Interviewer: The target is a carboxypeptidase regulatory-like domain-containing protein from Gemmataceae.

Target sequence: MTPSYTHRRARVAVSFALFTVCTALTGCGQKGPVLYPVTGKVTTPDGKSLEHATVVFHPVDSSDPSAVKPRGKVGADGSFTLTSHTAGDGAVAGEYRVTVELWLSSGKGDDPPVNRLSDKYAKPDSSGLKATVNAGPTELTPFTVKR

Starting minibinder: QYYYYYDYYNFYEFYYYLIRILRRKPKGKKAKQLKRKFKRLFDLEQENEPGYDSEIYQLFREIEKEAKELQ

This is the structural model for those sequences.
Amino acid sequence: MTPSYTHRRARVAVSFALFTVCTALTGCGQKGPVLYPVTGKVTTPDGKSLEHATVVFHPVDSSDPSAVKPRGKVGADGSFTLTSHTAGDGAVAGEYRVTVELWLSSGKGDDPPVNRLSDKYAKPDSSGLKATVNAGPTELTPFTVKR
Amino acid sequence: QYYYYYDYYNFYEFYYYLIRILRRKPKGKKAKQLKRKFKRLFDLEQENEPGYDSEIYQLFREIEKEAKELQ
Repeated sequence: MTPSYTHRRARVAVSFALFTVCTALTGCGQKGPVLYPVTGKVTTPDGKSLEHATVVFHPVDSSDPSAVKPRGKVGADGSFTLTSHTAGDGAVAGEYRVTVELWLSSGKGDDPPVNRLSDKYAKPDSSGLKATVNAGPTELTPFTVKR
Repeated sequence: QYYYYYDYYNFYEFYYYLIRILRRKPKGKKAKQLKRKFKRLFDLEQENEPGYDSEIYQLFREIEKEAKELQ
């Protein structure tokens, strides 16, 4: 039943991210989970560019359907920073399964975009990519994917 | 503000759902309209700007309905 998985839960994280930022503006109240800065890098063995790829961090231990999935866009040098609510604010400490997707325009008018990476990297259970976010700034060991 | 498919699998599940439909039924007015809306959704998500959240949500709902009708 296709519609059910697209409607299983409301994503309210973006709106609640602004709520968290407002807490910071009030001079250091800690009302939600603490976010820690996270940087990382994605590379290919053959040096092909992963610019514009999206990384998504899927919490391993969360059963909360509304749990935020931190995400980042890969730059030309392969680097990314994670965003949960506000650009570059990082992620909740914990363990994550990581997915990487590189969707690019097909270049033909309104034809659909194409994922340039293997589908295995798009699924948390098959990507083989993991990360631990510490309770402090984290620079992740680089991920390697084959393009 | 609601990002239903973001609670899921982000881009992967919804994008491939749309691509499979458009591969099976690539021609006609409904398919052409679905392709244009999919491209718009993709472009907005590539911009990754919070100001697009309302448009993304409404577009997602439209695409979902139209994909179901074409399916």

Designer: Every structure and every effect on binding here is a computational prediction, with nothing measured.

Interviewer: The first mutant is Y12F/K35A/Q71D. In binder helix 1, Tyr12 makes a backbone hydrogen bond to target Glu101 and lies against Glu101, Ala122 and Lys123. Binder Lys35, in helix 2, touches target Asp110, while the terminal Gln71 has no lasting contact. For binding, is this an upgrade or a downgrade?

Designer: Neither; a predicted sideways move, so the starting design remains the incumbent. The pose shifts, Phe12 meets target Thr54, Val56, Glu101 and Trp103, and Ala35 only grazes Asp110. The new contacts may simply offset those lost.

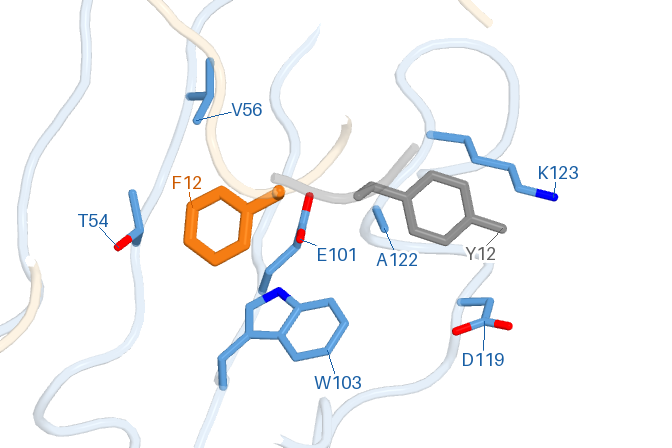
Y12F is shown near target Thr54, Val56, Glu101 and Trp103, with the old side chain gray, the new one orange and target residues blue. Dashes in these pictures mark polar contacts in a single prediction; the text counts only contacts that most of the models share.

Interviewer: N10T changes a binder loop residue that just brushes target His58 and Lys69. How does it stack up against the incumbent?

Designer: Far behind it on predicted binding. The mutant has no reliable placement on the target, and the faint contacts of Asn10 don't explain so large a drop.

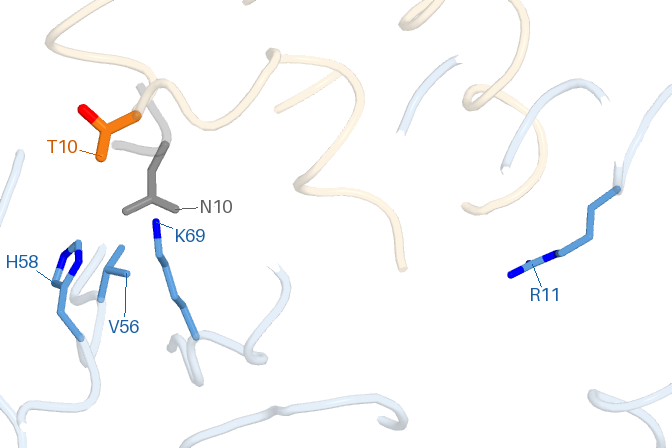
N10T is shown with target Val56, His58 and Lys69.

Interviewer: Y16R/R20P/R24K falls in binder helix 1. Tyr16 rests on target Trp103 and Asp119 and hydrogen-bonds to the latter; neither arginine has a steady partner. Keep or toss?

Designer: Toss; predicted binding worsens sharply, and no convincing pose emerges. Losing the aromatic ring could be responsible, as could putting a proline within the helix.

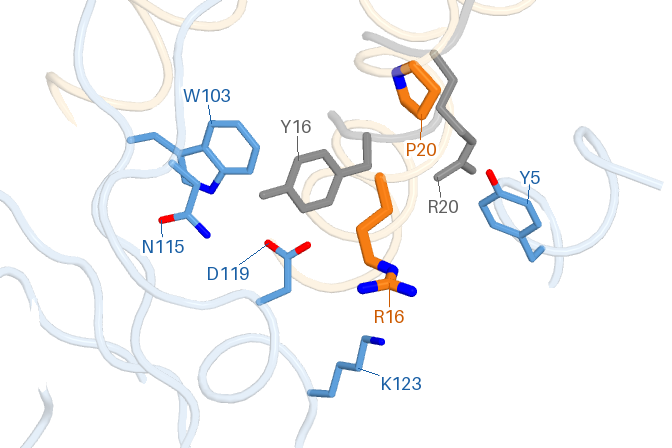
Y16R and R20P are overlaid on the incumbent's pose, with target Trp103, Asn115 and Asp119.

Interviewer: Y17R/K35E/K68F alters binder helices 1, 2 and 3, respectively. Only Lys35 has a regular target contact, with Asp110. Does this mutant show enhanced affinity?

Designer: No, predicted affinity is greatly diminished, and the pose is uncertain. Glu35 may be repelled by target Asp110 and Asp111, though the other mutations could contribute.

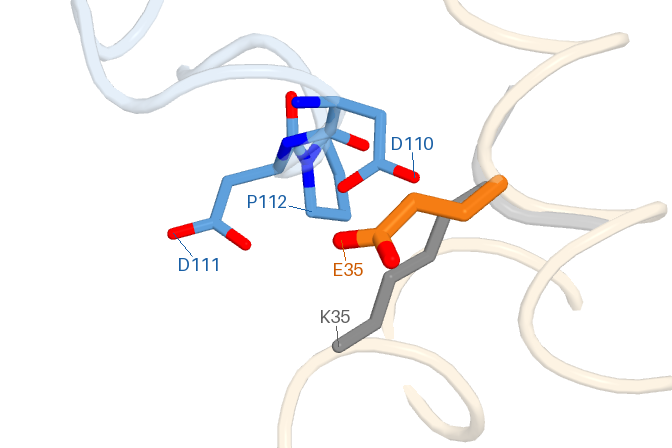
K35E is overlaid on the incumbent's pose beside target Asp110, Asp111 and Pro112.

Interviewer: In Y8F/F42Y, binder loop residue Tyr8 skims target Arg9, and Phe42 of helix 2 sits against target Trp103, Leu104 and Pro113. Is it an improvement?

Designer: No, it's a large predicted step backward, with no dependable pose. That greasy patch may not accommodate an added hydroxyl, but the effect can't be separated from Y8F.

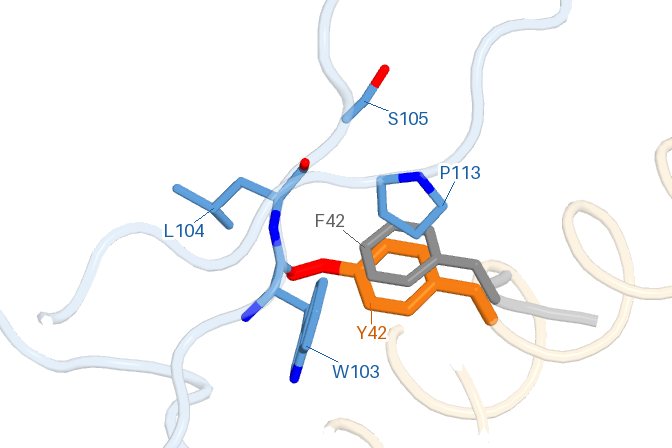
F42Y is shown with target Trp103, Leu104, Ser105 and Pro113.

Interviewer: Binder Phe11, at the start of helix 1, hardly reaches target Glu101, and loop residue Lys25 has no stable contact. Rate F11P/K25N as positive, negative or null for affinity.

Designer: Positive, the prediction says, and this becomes the incumbent. Neither new residue holds the target, but the pose moves. Binder Glu45, Gln46 and Asn48 gain backbone hydrogen bonds to target Lys73, replacing Gln46's earlier bond, and binder Tyr16 stops packing against Asp119. Proline often suits the start of a helix, so the benefit may be indirect, though either mutation could supply it.

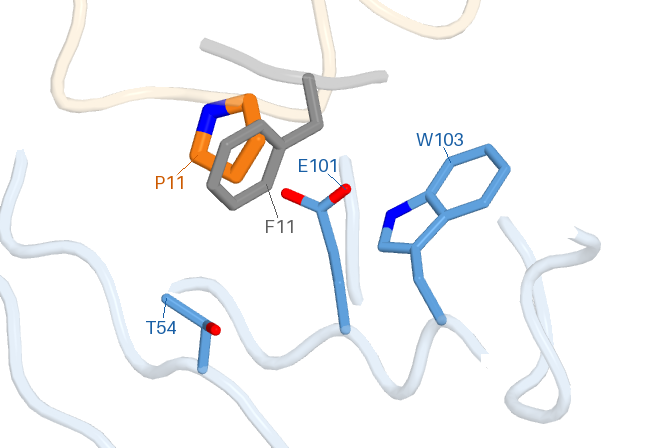
F11P is shown with target Thr54, Glu101 and Trp103.

Interviewer: Next is Y6I/N10H/F42D. In the binder's opening loop, Tyr6 has no steady partner and Asn10 touches target Lys69. Binder Phe42 covers target Trp103, Leu104, Ser105 and Pro113. Upgrade or downgrade?

Designer: A large predicted downgrade, without a credible placement. Putting a charged aspartate against a mostly nonpolar surface is a plausible cause, although the loop changes too.

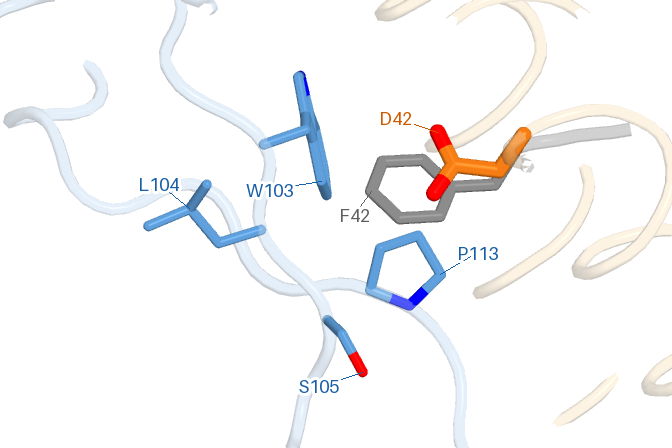
F42D is overlaid on the incumbent's pose with target Trp103, Leu104, Ser105 and Pro113.

Interviewer: N48T replaces a binder loop residue that has a backbone hydrogen bond to target Lys73. How does it compare with the incumbent?

Designer: Ahead of it on predicted binding, so it is carried forward. Thr48 keeps that bond, the pose adjusts, and binder Tyr16 regains its packing against target Asp119. The branched threonine may favor a useful loop shape.

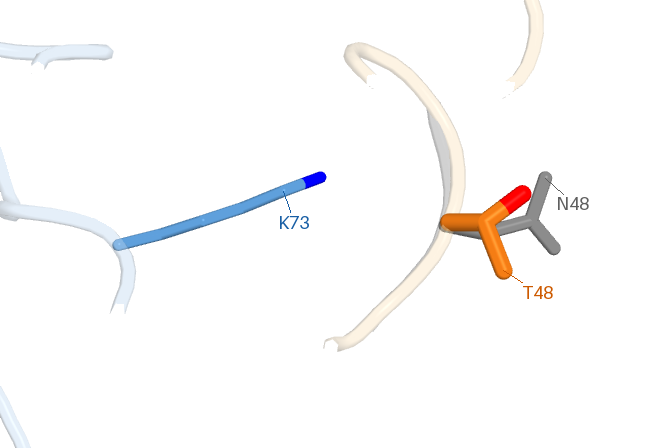
N48T is shown beside target Lys73.

Interviewer: Y15I/Y16W changes neighbors in binder helix 1 that both lean on target Trp103. Tyr15 also meets target Pro113, and Tyr16 bonds to Asp119. Keep or toss?

Designer: Toss; modelled binding is much worse, with no trustworthy pose. Isoleucine lacks a flat ring and tryptophan is bulkier than tyrosine, so either might spoil the fit around Trp103.

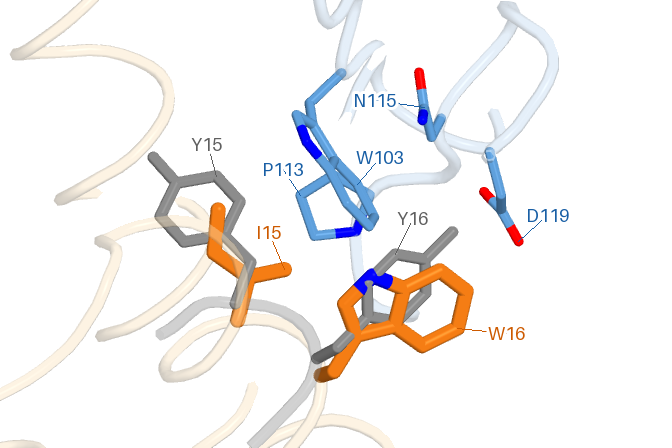
Y15I and Y16W are shown with target Trp103, Pro113, Asn115 and Asp119.

Interviewer: Y16F alone removes the hydroxyl from that same Tyr16, beside target Trp103 and Asp119. Is affinity enhanced?

Designer: No, it's predicted to be comparable, and the incumbent stays. Phe16 lies against target Trp103, Asp119 and Ala122 without the hydrogen bond, while binder Tyr3 loses touch with target His85. The ring at position 16 seems to matter more than its hydroxyl.

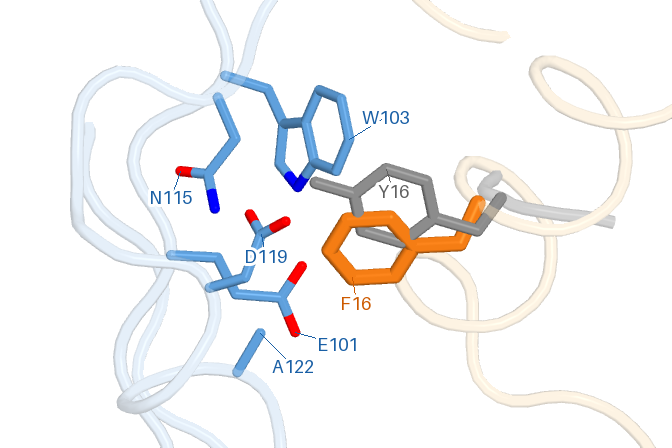
Y16F is shown with target Trp103, Asp119 and Ala122.

Interviewer: K39R/F42M is in binder helix 2, where Lys39 touches target Gly109 and Phe42 covers target Trp103, Leu104, Ser105 and Pro113. Is it an improvement?

Designer: No, it's a step backward in predicted binding. Arg39 hydrogen-bonds to the target backbone at Gly107 and Gly109, but Met42 reaches only Trp103 and Pro113. As the pose shifts, binder Tyr3 leaves target His85, Tyr15 leaves Pro113, and Lys35 loses a salt bridge to Asp111. Flexible methionine probably fills the patch less well than a ring, though K39R may share the blame.

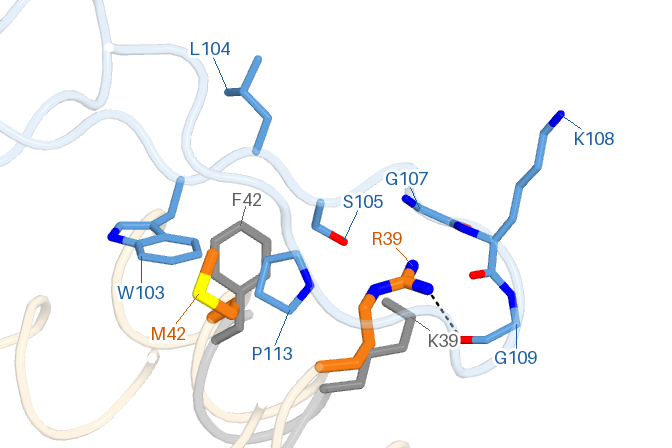
K39R and F42M are shown with target Trp103, Gly107, Gly109 and Pro113.

Interviewer: In the binder's opening loop, Tyr6 now touches target Arg71 and Tyr9 has no lasting contact. Gln46, in helix 2, has its backbone bond to target Lys73. How do you rate Y6Q/Y9P/Q46L for affinity?

Designer: Most likely positive, by prediction, making it the new incumbent. Gln6 meets target Val68, Pro9 makes a backbone hydrogen bond to Arg71, and Leu46 adds packing against His52 while keeping the Lys73 bond. Binder Asn10 gains contact with target Val56 and a hydrogen bond to Glu101, and binder Pro11 takes over from Tyr12 in packing against Glu101. A stiffer loop and added nonpolar contact may both help; no mutation can be credited alone.

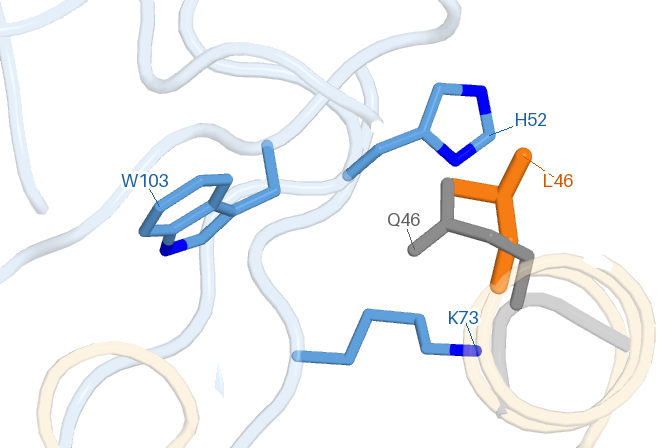
Q46L is shown with target His52, Lys73 and Trp103.

Interviewer: Consider K35N/P50T. Binder Lys35 touches target Asp110 and forms a salt bridge with Asp111, while binder loop residue Pro50 nestles against target Gly72, Lys73 and Thr83. Upgrade or downgrade?

Designer: A steep downgrade in computed binding. Asn35 hydrogen-bonds to the Asp110 backbone and Thr50 to Thr83, but the salt bridge goes. So do binder Tyr52's backbone pairing with target His85 and some packing by binder Tyr15 and Tyr16. The new bonds apparently can't make up for this, and proline's rigidity may be missed.

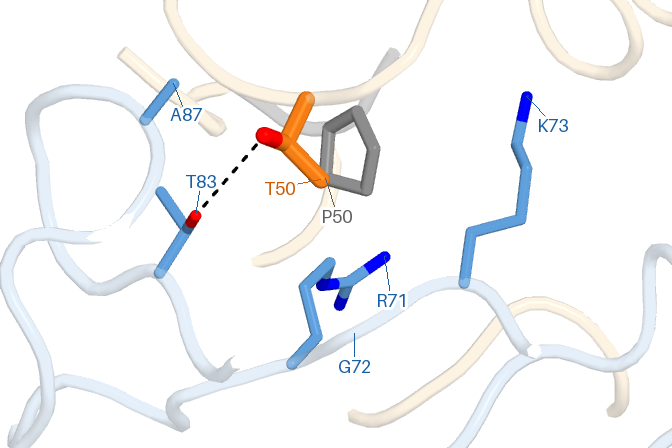
P50T is shown with target Gly72, Lys73 and Thr83.

Interviewer: In Y3Q/E13Q, binder loop residue Tyr3 sits among target Pro33, Leu35, Val68, Ser84 and His85. Glu13, in binder helix 1, forms a salt bridge with target Lys69. Where does this mutant stand against the incumbent?

Designer: Far behind it, as predicted. Neither glutamine keeps a steady contact, and binder Pro9, Asn10 and Pro11 lose interactions, although Tyr12 gains some. The ring, the charge pair or both probably anchor this end of the binder.

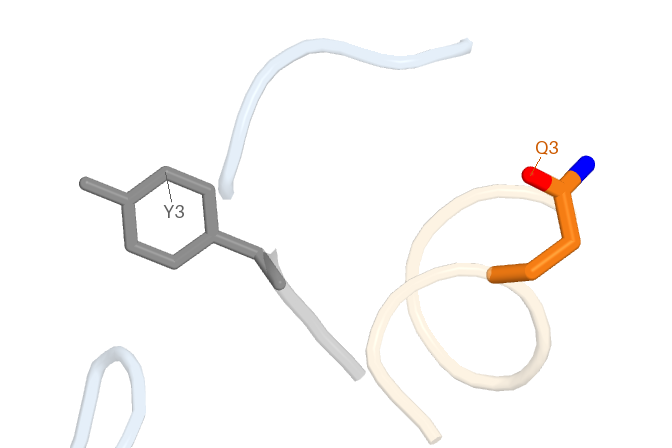
Y3Q is shown with the incumbent overlaid on the mutant's pose and no target residue near enough to draw.

Interviewer: E49G removes a binder loop side chain that only grazes target Lys73. Keep or toss?

Designer: Toss; binding is expected to worsen. Gly49 still grazes Lys73, but the pose moves. Binder Glu45 and Thr48 lose their backbone bonds to that lysine while Glu47 gains one, and Pro50 leaves target Thr83. Glycine may make the loop too loose.

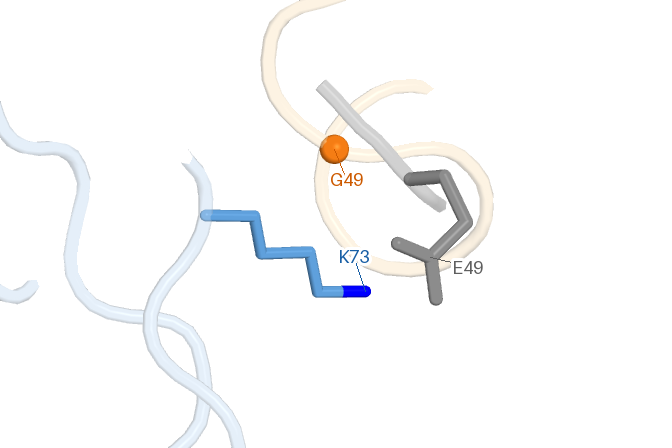
E49G is shown beside target Lys73.

Interviewer: Now N10D/Y12K. Binder Asn10 touches target Val56 and hydrogen-bonds to Glu101. Binder Tyr12 has a backbone bond to Glu101 and rests on target Asp119, Ala122 and Lys123. Does affinity increase?

Designer: No, predicted affinity is much diminished. Asp10 puts a negative charge close to Glu101, and Lys12 lies against Glu101 and Trp103 in a shifted pose that costs binder Lys35 its salt bridge. Charge repulsion and the missing ring are both plausible causes.

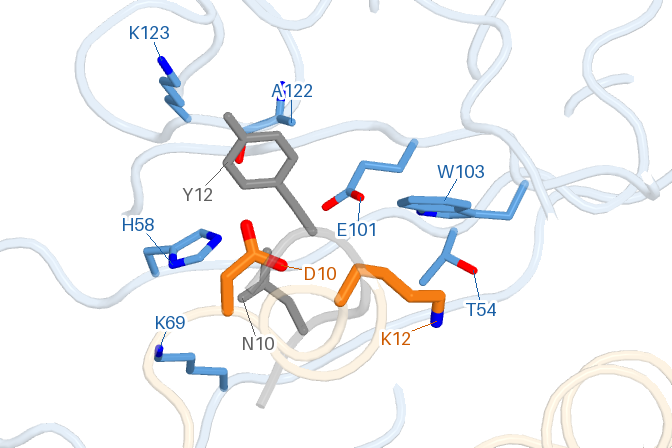
N10D and Y12K are shown with target Lys69, Glu101, Trp103 and Lys123.

Interviewer: K35R/E66L changes the binder lysine beside target Asp110 and Asp111, plus a helix 3 glutamate with no steady contact. Is it an improvement?

Designer: No, it's a predicted step backward. Arg35 touches Asp110 but doesn't bridge to Asp111. The pose shifts, and binder Asn10 and Tyr12 lose their hydrogen bonds to target Glu101, with Tyr12 bonding to Thr54 instead. Positive charge alone may not ensure the right geometry, though E66L could also act indirectly.

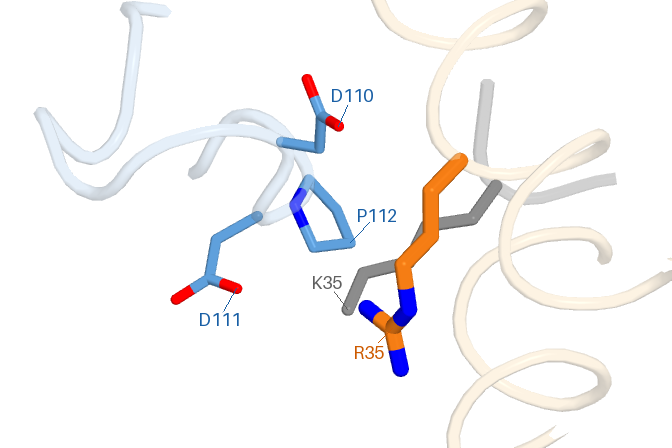
K35R is shown with target Asp110, Asp111 and Pro112.

Interviewer: Y3F/N10T returns to the binder's opening loop, with Tyr3 in the target patch around Leu35 and Val68, and Asn10 at target Val56 and Glu101. Positive, negative or null for affinity?

Designer: Positive, most likely, and on that prediction it becomes the incumbent. Phe3 keeps the tyrosine's contacts, and Thr10 keeps Val56 but gives up the Glu101 bond. Binder Tyr4 and Tyr5 gain backbone-to-backbone hydrogen bonds with target Ser84 and Lys69, respectively, and Tyr4 settles against His85. The loop may now lie more snugly on the target. Since N10T alone fares badly in the starting design, either its effect depends on its surroundings or Y3F outweighs it.

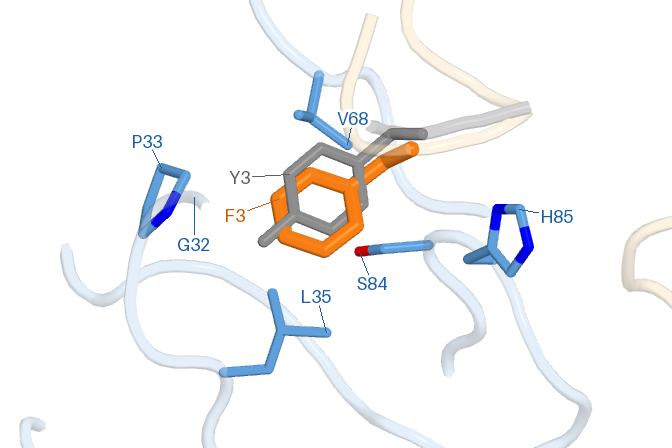
Y3F is shown with target Pro33, Leu35, Val68, Ser84 and His85.

Interviewer: Which design is best overall?

Designer: This one, carrying Y3F/Y6Q/Y9P/N10T/F11P/K25N/Q46L/N48T. Its predicted binding is far better than the starting design's, and its interface is modelled with confidence.

Final sequence: QYFYYQDYPTPYEFYYYLIRILRRNPKGKKAKQLKRKFKRLFDLELETEPGYDSEIYQLFREIEKEAKELQ

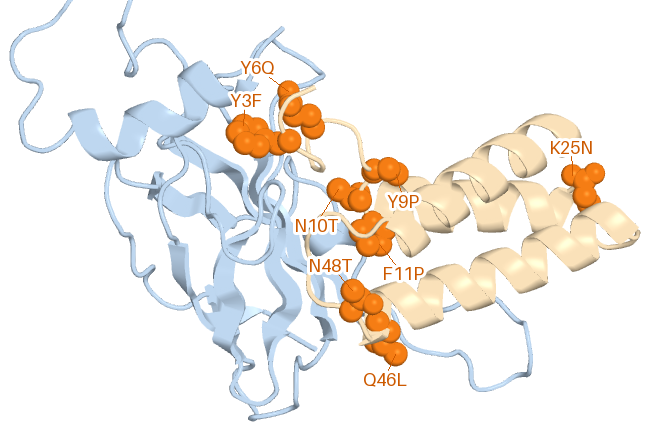
The final complex shows the target in pale blue and the binder in pale orange, with side chains that differ from the start as orange spheres.

Interviewer: What does this target want from a binder?

Designer: The predictions favor aromatic and nonpolar side chains around target Trp103, Pro112 and Pro113, supplied by binder Tyr15, Tyr16, Ile19, Phe38 and Phe42. Phenylalanine serves about as well as tyrosine at 16. They also favor a ring at binder position 3 against target Leu35 and Val68, a ring at 12, and leucine at 46 beside target His52. Binder Lys35 complements target Asp110 and Asp111, although an early mutant tolerates alanine there.

Backbone hydrogen bonds carry much of the rest, joining the binder's opening loop to target Lys69, Arg71, Ser84 and His85, and binder positions 45, 46 and 48 to target Lys73. The favored design has prolines at 9, 11 and 50 and threonine at 48, which may hold those stretches in shape.

The predictions argue against glycine at binder position 49. With less certainty, because these mutations come in combinations, they also disfavor replacing Phe42 or Pro50, removing the rings at 3, 12, 15 or 16, putting proline inside helix 1, and placing acidic residues at 10 or 35, where the target is already negative.